Q: How does the starting nanobody sit on its target, the cytochrome c oxidase copper chaperone of Saccharomyces cerevisiae?

Target: TETDKKQEQENHAECEDKPKPCCVCKPEKEERDTCILFNGQDSEKCKEFIEKYKECMKGYGFEVPSAN

Starting nanobody: QVQLQESGGGLVQAGGSLRLSCAASGRSLSHAVFGWYRQAPGKEREFVATIAGSGRTRYADSVKGRFTISRDNAKNTVYLQMNSLKPEDTAVYYCAAVDSEYDGYDDFYEEIDVYWGQGTQVTVSS

Here is the predicted structure of the unmutated complex.
Amino acid sequence: TETDKKQEQENHAECEDKPKPCCVCKPEKEERDTCILFNGQDSEKCKEFIEKYKECMKGYGFEVPSAN
Amino acid sequence: QVQLQESGGGLVQAGGSLRLSCAASGRSLSHAVFGWYRQAPGKEREFVATIAGSGRTRYADSVKGRFTISRDNAKNTVYLQMNSLKPEDTAVYYCAAVDSEYDGYDDFYEEIDVYWGQGTQVTVSS
Repeated sequence: TETDKKQEQENHAECEDKPKPCCVCKPEKEERDTCILFNGQDSEKCKEFIEKYKECMKGYGFEVPSAN
Repeated sequence: QVQLQESGGGLVQAGGSLRLSCAASGRSLSHAVFGWYRQAPGKEREFVATIAGSGRTRYADSVKGRFTISRDNAKNTVYLQMNSLKPEDTAVYYCAAVDSEYDGYDDFYEEIDVYWGQGTQVTVSS
């Protein structure tokens, strides 16, 4: 389970690539997903959480699509 | 592929307790947000509780202090401990999960998956 912290620290080639989407902005993703469970994916009530996640991901160089 | 299966429902007297289980299969959902919902006859489905991958929990006001959601990622299972049950808690209880993953070949695709179980009946008698 737990990460290969030595491997992450020793893999400088990954520093030249963008971080993986699964590994960043986890709190924002959890808030978005919690809202989706609560209100549905298309609920206007979740718009702020969706945007917060998108803005966080944009800071890491990822564009998060609105729909699949 | 992913399936959620609720269990633990049944008939209980007011003031009693039940523990519901929601077992996920198909793949690990350790990062998913799980939730419990309930629907009584003739009423809209009602949020009960959620638990995030981080362990953060949230509860509806009507159950706060009486119900506890928890998860065991090793068993890929989420629980709802229901104490001090009241007749108004009578409903079908549904487990749900939201998870997403990126396509390994296209990081611009995020697929948000919502899973629902088939429900388990809880009946609280006076």

A: The structures and binding outcomes here are all predictions, with no measured affinities behind them. Numbering is sequential along each chain and follows no antibody scheme.

Binder V33, V98 and framework residues Y37 and F47 cover a helical patch around target L37 and F38. In CDR2, A52 and S54 meet target E30, while R56 and R58 form salt bridges with target E31. In CDR3, Y102 rests on target P21, E110 pairs with target R32, and I112 lies against target R32, I36 and Q41.

Q: Trial 1 makes G53P/G104Y/I112V in the binder. What happens?

A: It is predicted to strengthen binding greatly and becomes the current lead. P53 settles against target E30, which glycine only grazed. Y104 gains a contact with target P21, and Y102 reaches target C22. V112 trades isoleucine's packing for a backbone hydrogen bond to target Q41. Replacing glycines may stiffen the loops and add contact surface, but this trial cannot divide the credit.

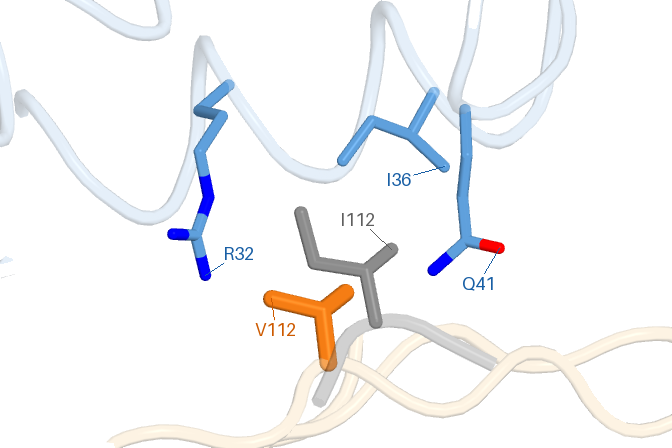
I112V, with the old side chain gray, the new one orange, and target R32, I36 and Q41 blue. Throughout, dashed lines are the polar contacts of just the one model drawn; only those that persist from model to model count as bonds in the text.

Q: What about H31M/F108L in trial 2?

A: The pair is predicted to weaken binding. M31 meets target K26, where histidine skimmed target C22 and K29. L108 keeps phenylalanine's contacts with target P21 and F62 but loses target E63 and V64, so it may be too small for that patch.

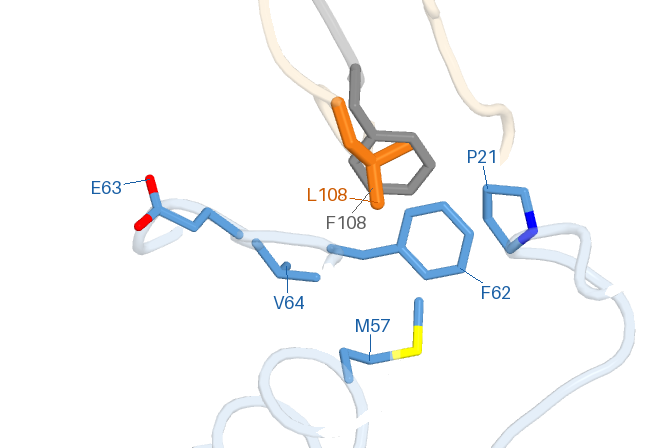
F108L beside target P21, M57, F62, E63 and V64.

Q: And trial 3, P53G/E101Y/Y104G?

A: This is predicted to impair binding severely. It removes side chains that lay against target E30 and P21, while binder E101 had no stable contact. No reliable pose emerges, so the new contacts are unknown.

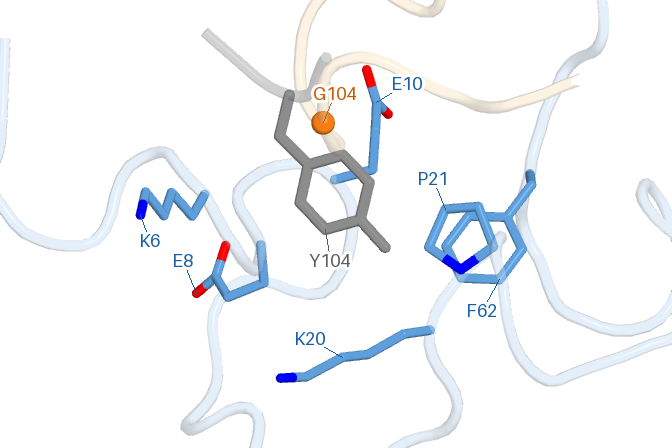
Y104G with target residues including K20, P21 and F62.

Q: How does S54H/R56W fare in trial 4?

A: It is predicted to weaken binding greatly. S54 hydrogen-bonded to target E30, and R56 only brushed target E30 and E31. Bulky rings may not fit there, though the new placement is too uncertain to tell.

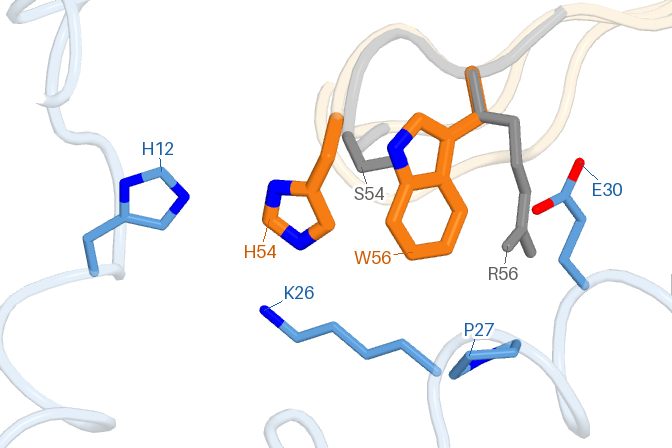
S54H/R56W with target H12, K26, P27 and E30, the old binder overlaid on the new pose.

Q: Trial 5 is Y104G alone. What follows?

A: The edit is predicted to impair binding. Both position 104 and binder Y102 lose target P21, and D99 loses a salt bridge with target K29. The tyrosine thus contributes, perhaps by steadying CDR3. The milder loss than in trial 3 suggests that P53G, E101Y or both added harm there.

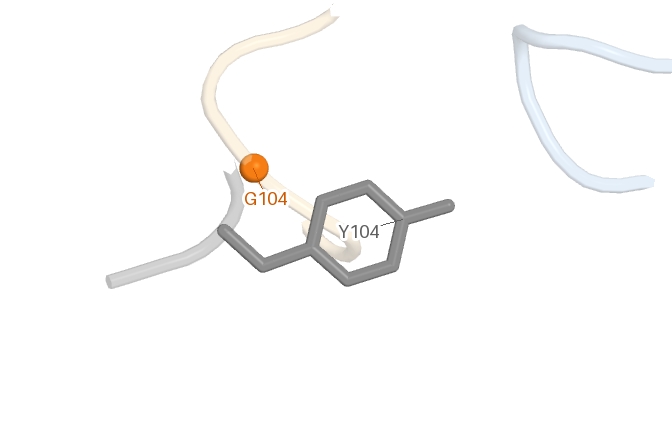
Y104G, with the old binder overlaid on the new pose.

Q: What does E110W do in trial 6?

A: It is predicted to weaken binding. Tryptophan spreads over target Y53, K54, M57 and E63 through P65, but the salt bridge to target R32 disappears. The pose moves, and binder D99 and S100 lose their bonds to target K29 and R32. Extra packing apparently cannot replace those polar links.

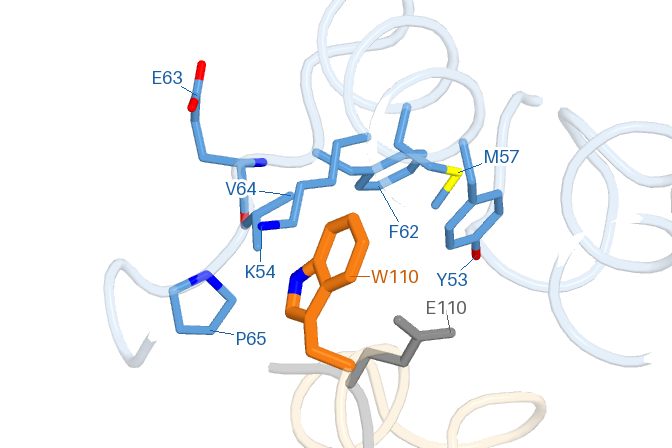
E110W among target Y53, K54, M57 and F62 through P65.

Q: And H31D/A52L in trial 7?

A: The pair is predicted to improve binding and joins the current lead. D31 makes a backbone hydrogen bond to target K29, which histidine hardly reached. L52 sits against target E30 as alanine did, and binder F108 gains target M57. An acid may suit the nearby lysine, or leucine may fill space better; neither edit is tested alone.

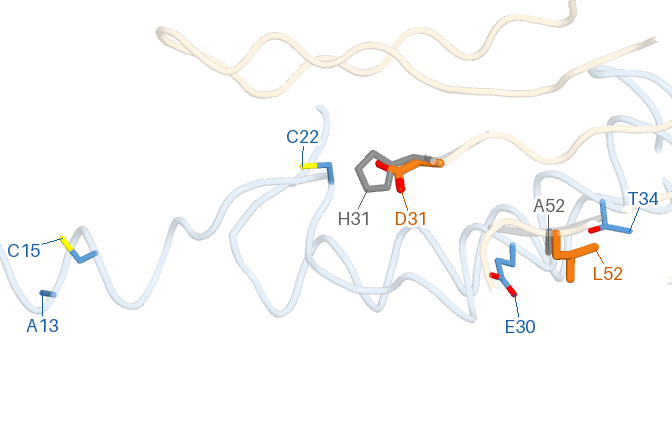
H31D/A52L with target A13, C15, C22, E30 and T34.

Q: What comes of Y104E in trial 8?

A: It is predicted to impair binding sharply. Glutamate gives up target P21 without finding a lasting partner, and binder D31 and D99 lose their bonds to target K29. Together with Y104G, this suggests that the proline's nonpolar ring favors an aromatic neighbor.

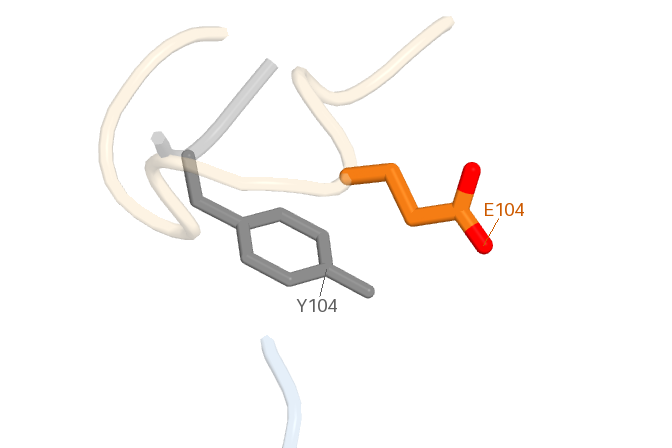
Y104E, with the old binder superimposed on the new pose.

Q: Trial 9 makes A96Y/Y102S/V112T. With what result?

A: It is predicted to weaken binding greatly, leaving no dependable pose. Y102 had rested on target P21 and C22 and hydrogen-bonded to target Y53, while A96 and V112 made only glancing contacts. Losing that tyrosine or crowding target L37 with Y96 could be responsible.

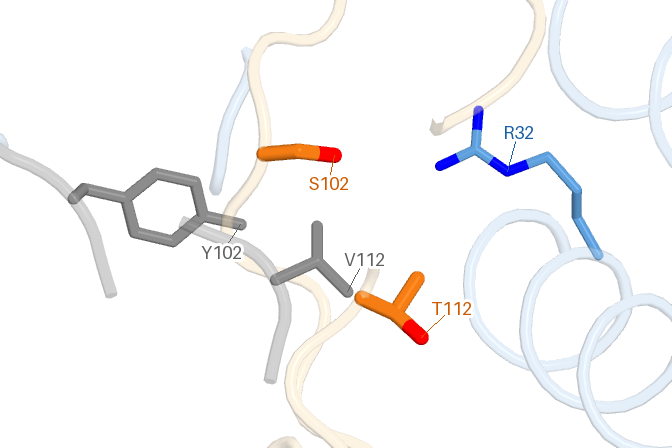
Y102S/V112T near target R32, the old binder overlaid on the new pose.

Q: How about L52R/P53A/D113E in trial 10?

A: This is predicted to impair binding, though with some doubt. R52 adds salt bridges to target E30 and E31 and a hydrogen bond to target T34. A53 replaces proline's packing on target E30 with a backbone hydrogen bond, and position 113 stays unengaged. Binder F108 loses target M57. The new charge pairs may not repay the lost packing.

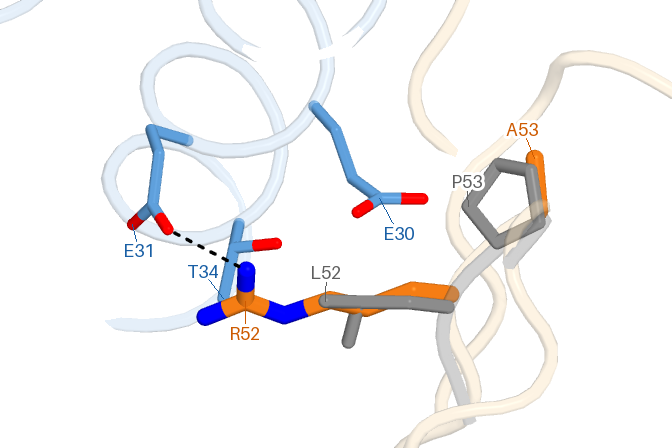
L52R/P53A beside target E30, E31 and T34.

Q: What does trial 11, F108D, give?

A: It is predicted to weaken binding severely. Phenylalanine covered target P21, M57 and F62 through V64, whereas aspartate merely grazes target E63 and P65. Binder D31 and D99 also lose their bonds to target K29. A short, charged side chain seems ill suited to this largely hydrophobic patch.

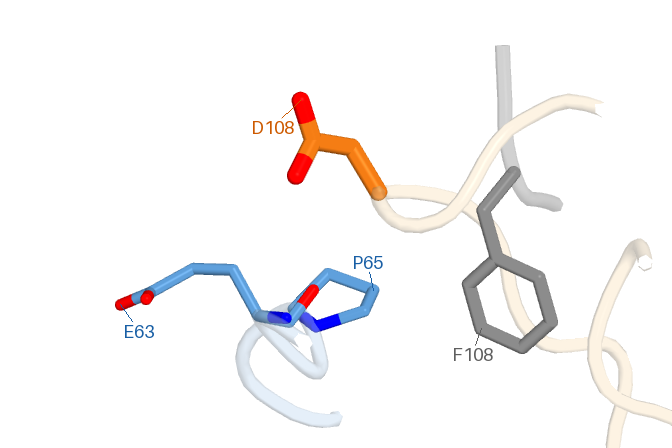
F108D near target E63 and P65, the old binder overlaid on the new pose.

Q: And trial 12, P53N/D107M?

A: The pair is predicted to impair binding greatly. N53 exchanges packing on target E30 for a backbone hydrogen bond, and M107 meets target F62 where aspartate brushed target P65. The bonds to target K29 vanish again. Proline's rigidity may matter, but either edit could be the cause.

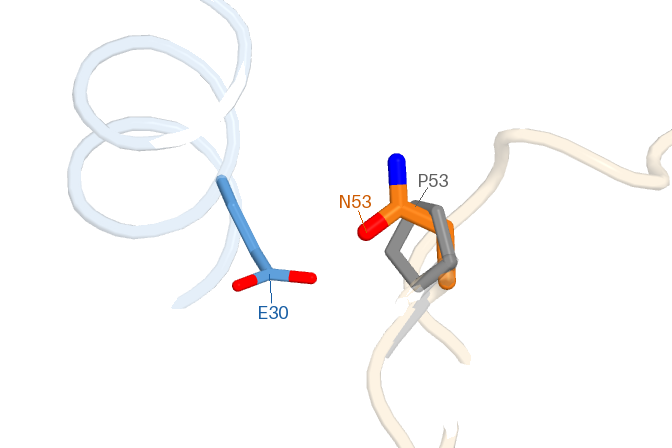
P53N beside target E30.

Q: Trial 13 brings T50I/R56K/S100E. How does it do?

A: It is predicted to weaken binding greatly. I50 extends threonine's contact with target F38 to target T34 and L37, and E100 turns a hydrogen bond with target R32 into a salt bridge. However, K56 loses arginine's bridge to target E31, the binder repositions, and Y102 and Y104 lose contacts around target P21. That disruption seems to outweigh the local gains.

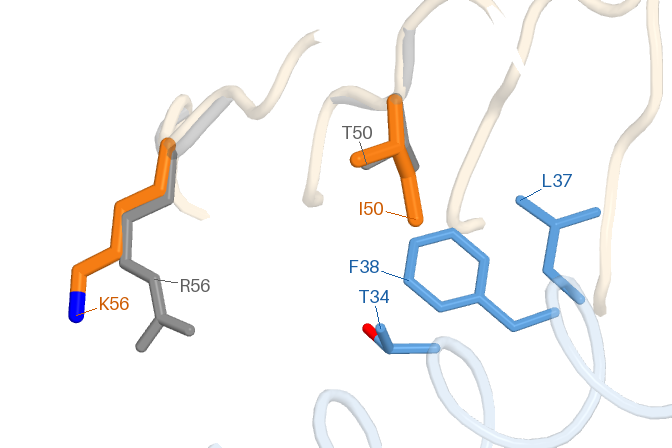
T50I/R56K with target T34, L37 and F38, the old binder overlaid on the new pose.

Q: What about V33T/L52A/P53W in trial 14?

A: These edits are predicted to impair binding severely. T33 loosens valine's contact with target D33, A52 retains target E30, and W53 meets target K26 instead of E30. Binder Y37 loses both its packing and its hydrogen bond with target L37, plausibly a costly loss.

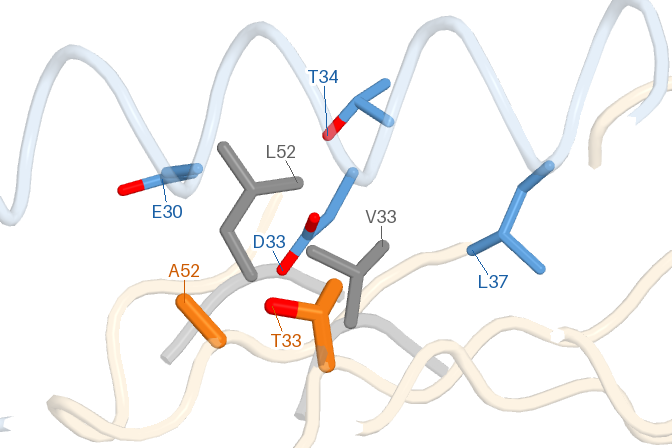
V33T/L52A with target E30, D33, T34 and L37.

Q: And V114T in trial 15?

A: It is predicted to strengthen binding and is carried into the current lead. Threonine, like valine, only skims target I36, while binder V112 now lies against target R32. The contacts do not clearly explain the gain.

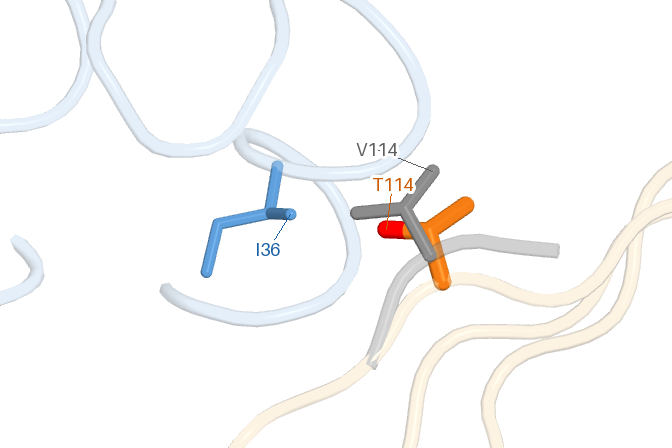
V114T beside target I36.

Q: How does F108T fare in trial 16?

A: It is predicted to weaken binding. Threonine keeps none of the ring's contacts with target P21, M57, F62 and E63. The pose changes, and binder Y102 loses target C22 and Y53, suggesting that F108 helps position the loop.

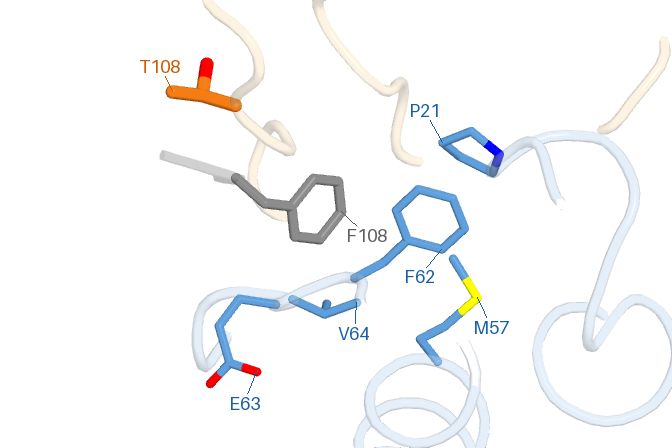
F108T with target P21, M57, F62, E63 and V64.

Q: Trial 17 combines Y104W/F108I. What happens?

A: The combination is predicted to impair binding. W104 retains target P21 and adds hydrogen bonds to target E10, but I108 loses target M57 and E63. The loss fits the other replacements of F108, although tryptophan's own effect remains unknown.

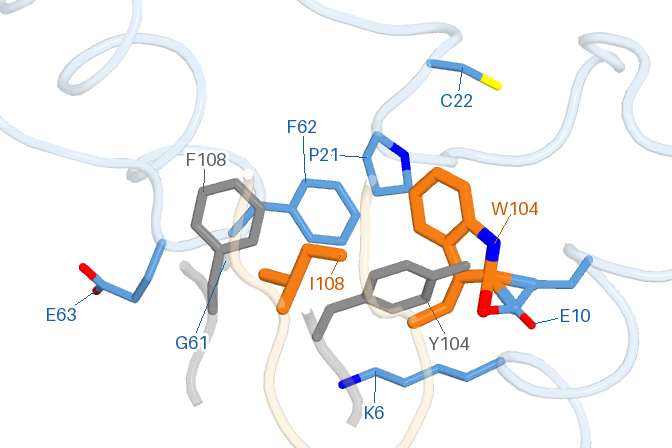
Y104W/F108I with target residues including E10, P21, F62 and E63.

Q: What does V33L do in trial 18?

A: It is predicted to weaken binding. Leucine keeps target D33 and adds target T34 and L37, yet binder D99 loses its salt bridge to target K29. The larger side chain may nudge CDR3 out of place.

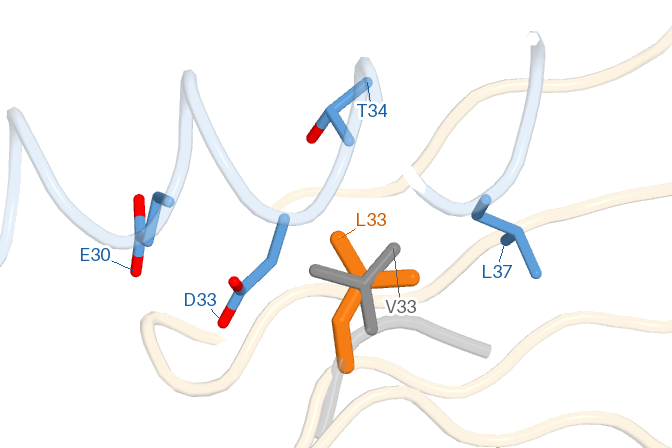
V33L beside target E30, D33, T34 and L37.

Q: And R58Y/D107G in trial 19?

A: This pair is predicted to impair binding. Y58 loses arginine's faint contact with target F38, and G107 gives up aspartate's packing against target P65. Glycine may also loosen CDR3, but the two effects cannot be separated.

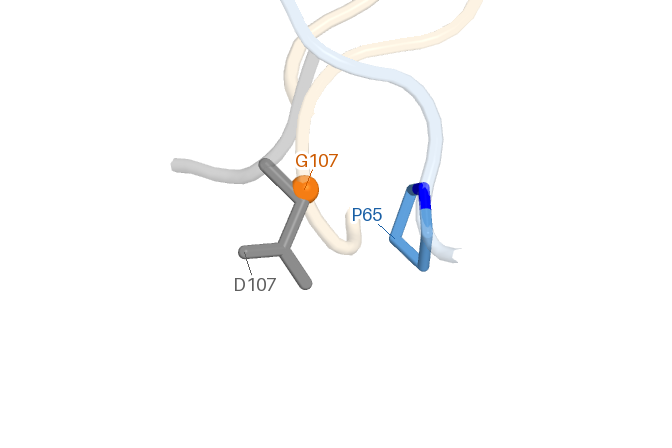
D107G near target P65.

Q: Which design is best overall?

A: The current lead from trial 15, carrying H31D/A52L/G53P/G104Y/I112V/V114T. Together these edits are predicted to strengthen binding greatly over the start, with moderate confidence in the modelled interface.

Its sequence: QVQLQESGGGLVQAGGSLRLSCAASGRSLSDAVFGWYRQAPGKEREFVATILPSGRTRYADSVKGRFTISRDNAKNTVYLQMNSLKPEDTAVYYCAAVDSEYDYYDDFYEEVDTYWGQGTQVTVSS

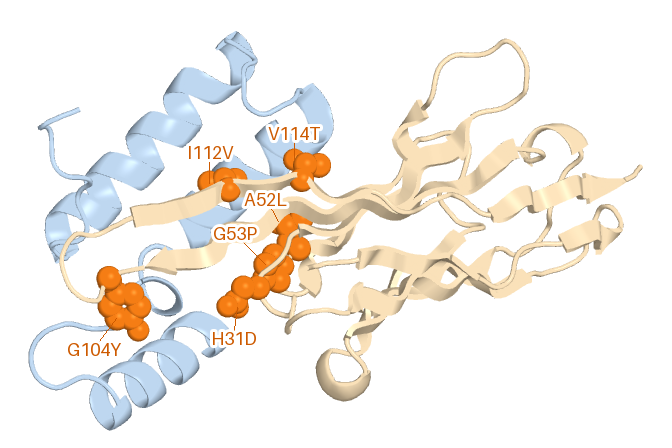
The final complex, target pale blue and binder pale orange, with side chains that differ from the start as orange spheres.

Q: What does this target want from a binder?

A: The predictions favor aromatic CDR3 side chains around target P21, M57 and F62. Single edits support binder F108 and Y104, while the case for Y102 rests on its contacts and a combined edit. They also favor acidic partners for the target's basic residues: E110 for target R32 and, less directly, D99 for target K29.

Along the helical face, the favored design keeps a compact V33 at target D33, with Y37, F47 and V98 covering target I36 through F38. Nonpolar L52 and P53 and a small, hydrogen-bonding S54 meet target E30, and D31 bonds to target K29, although none of these four is tested alone. At the edge, threonine is preferred to valine at binder position 114.

The predictions disfavor small or acidic replacements at binder positions 104 and 108, leucine at 33 and tryptophan at 110. Added contacts repeatedly fail to help when existing ones are displaced.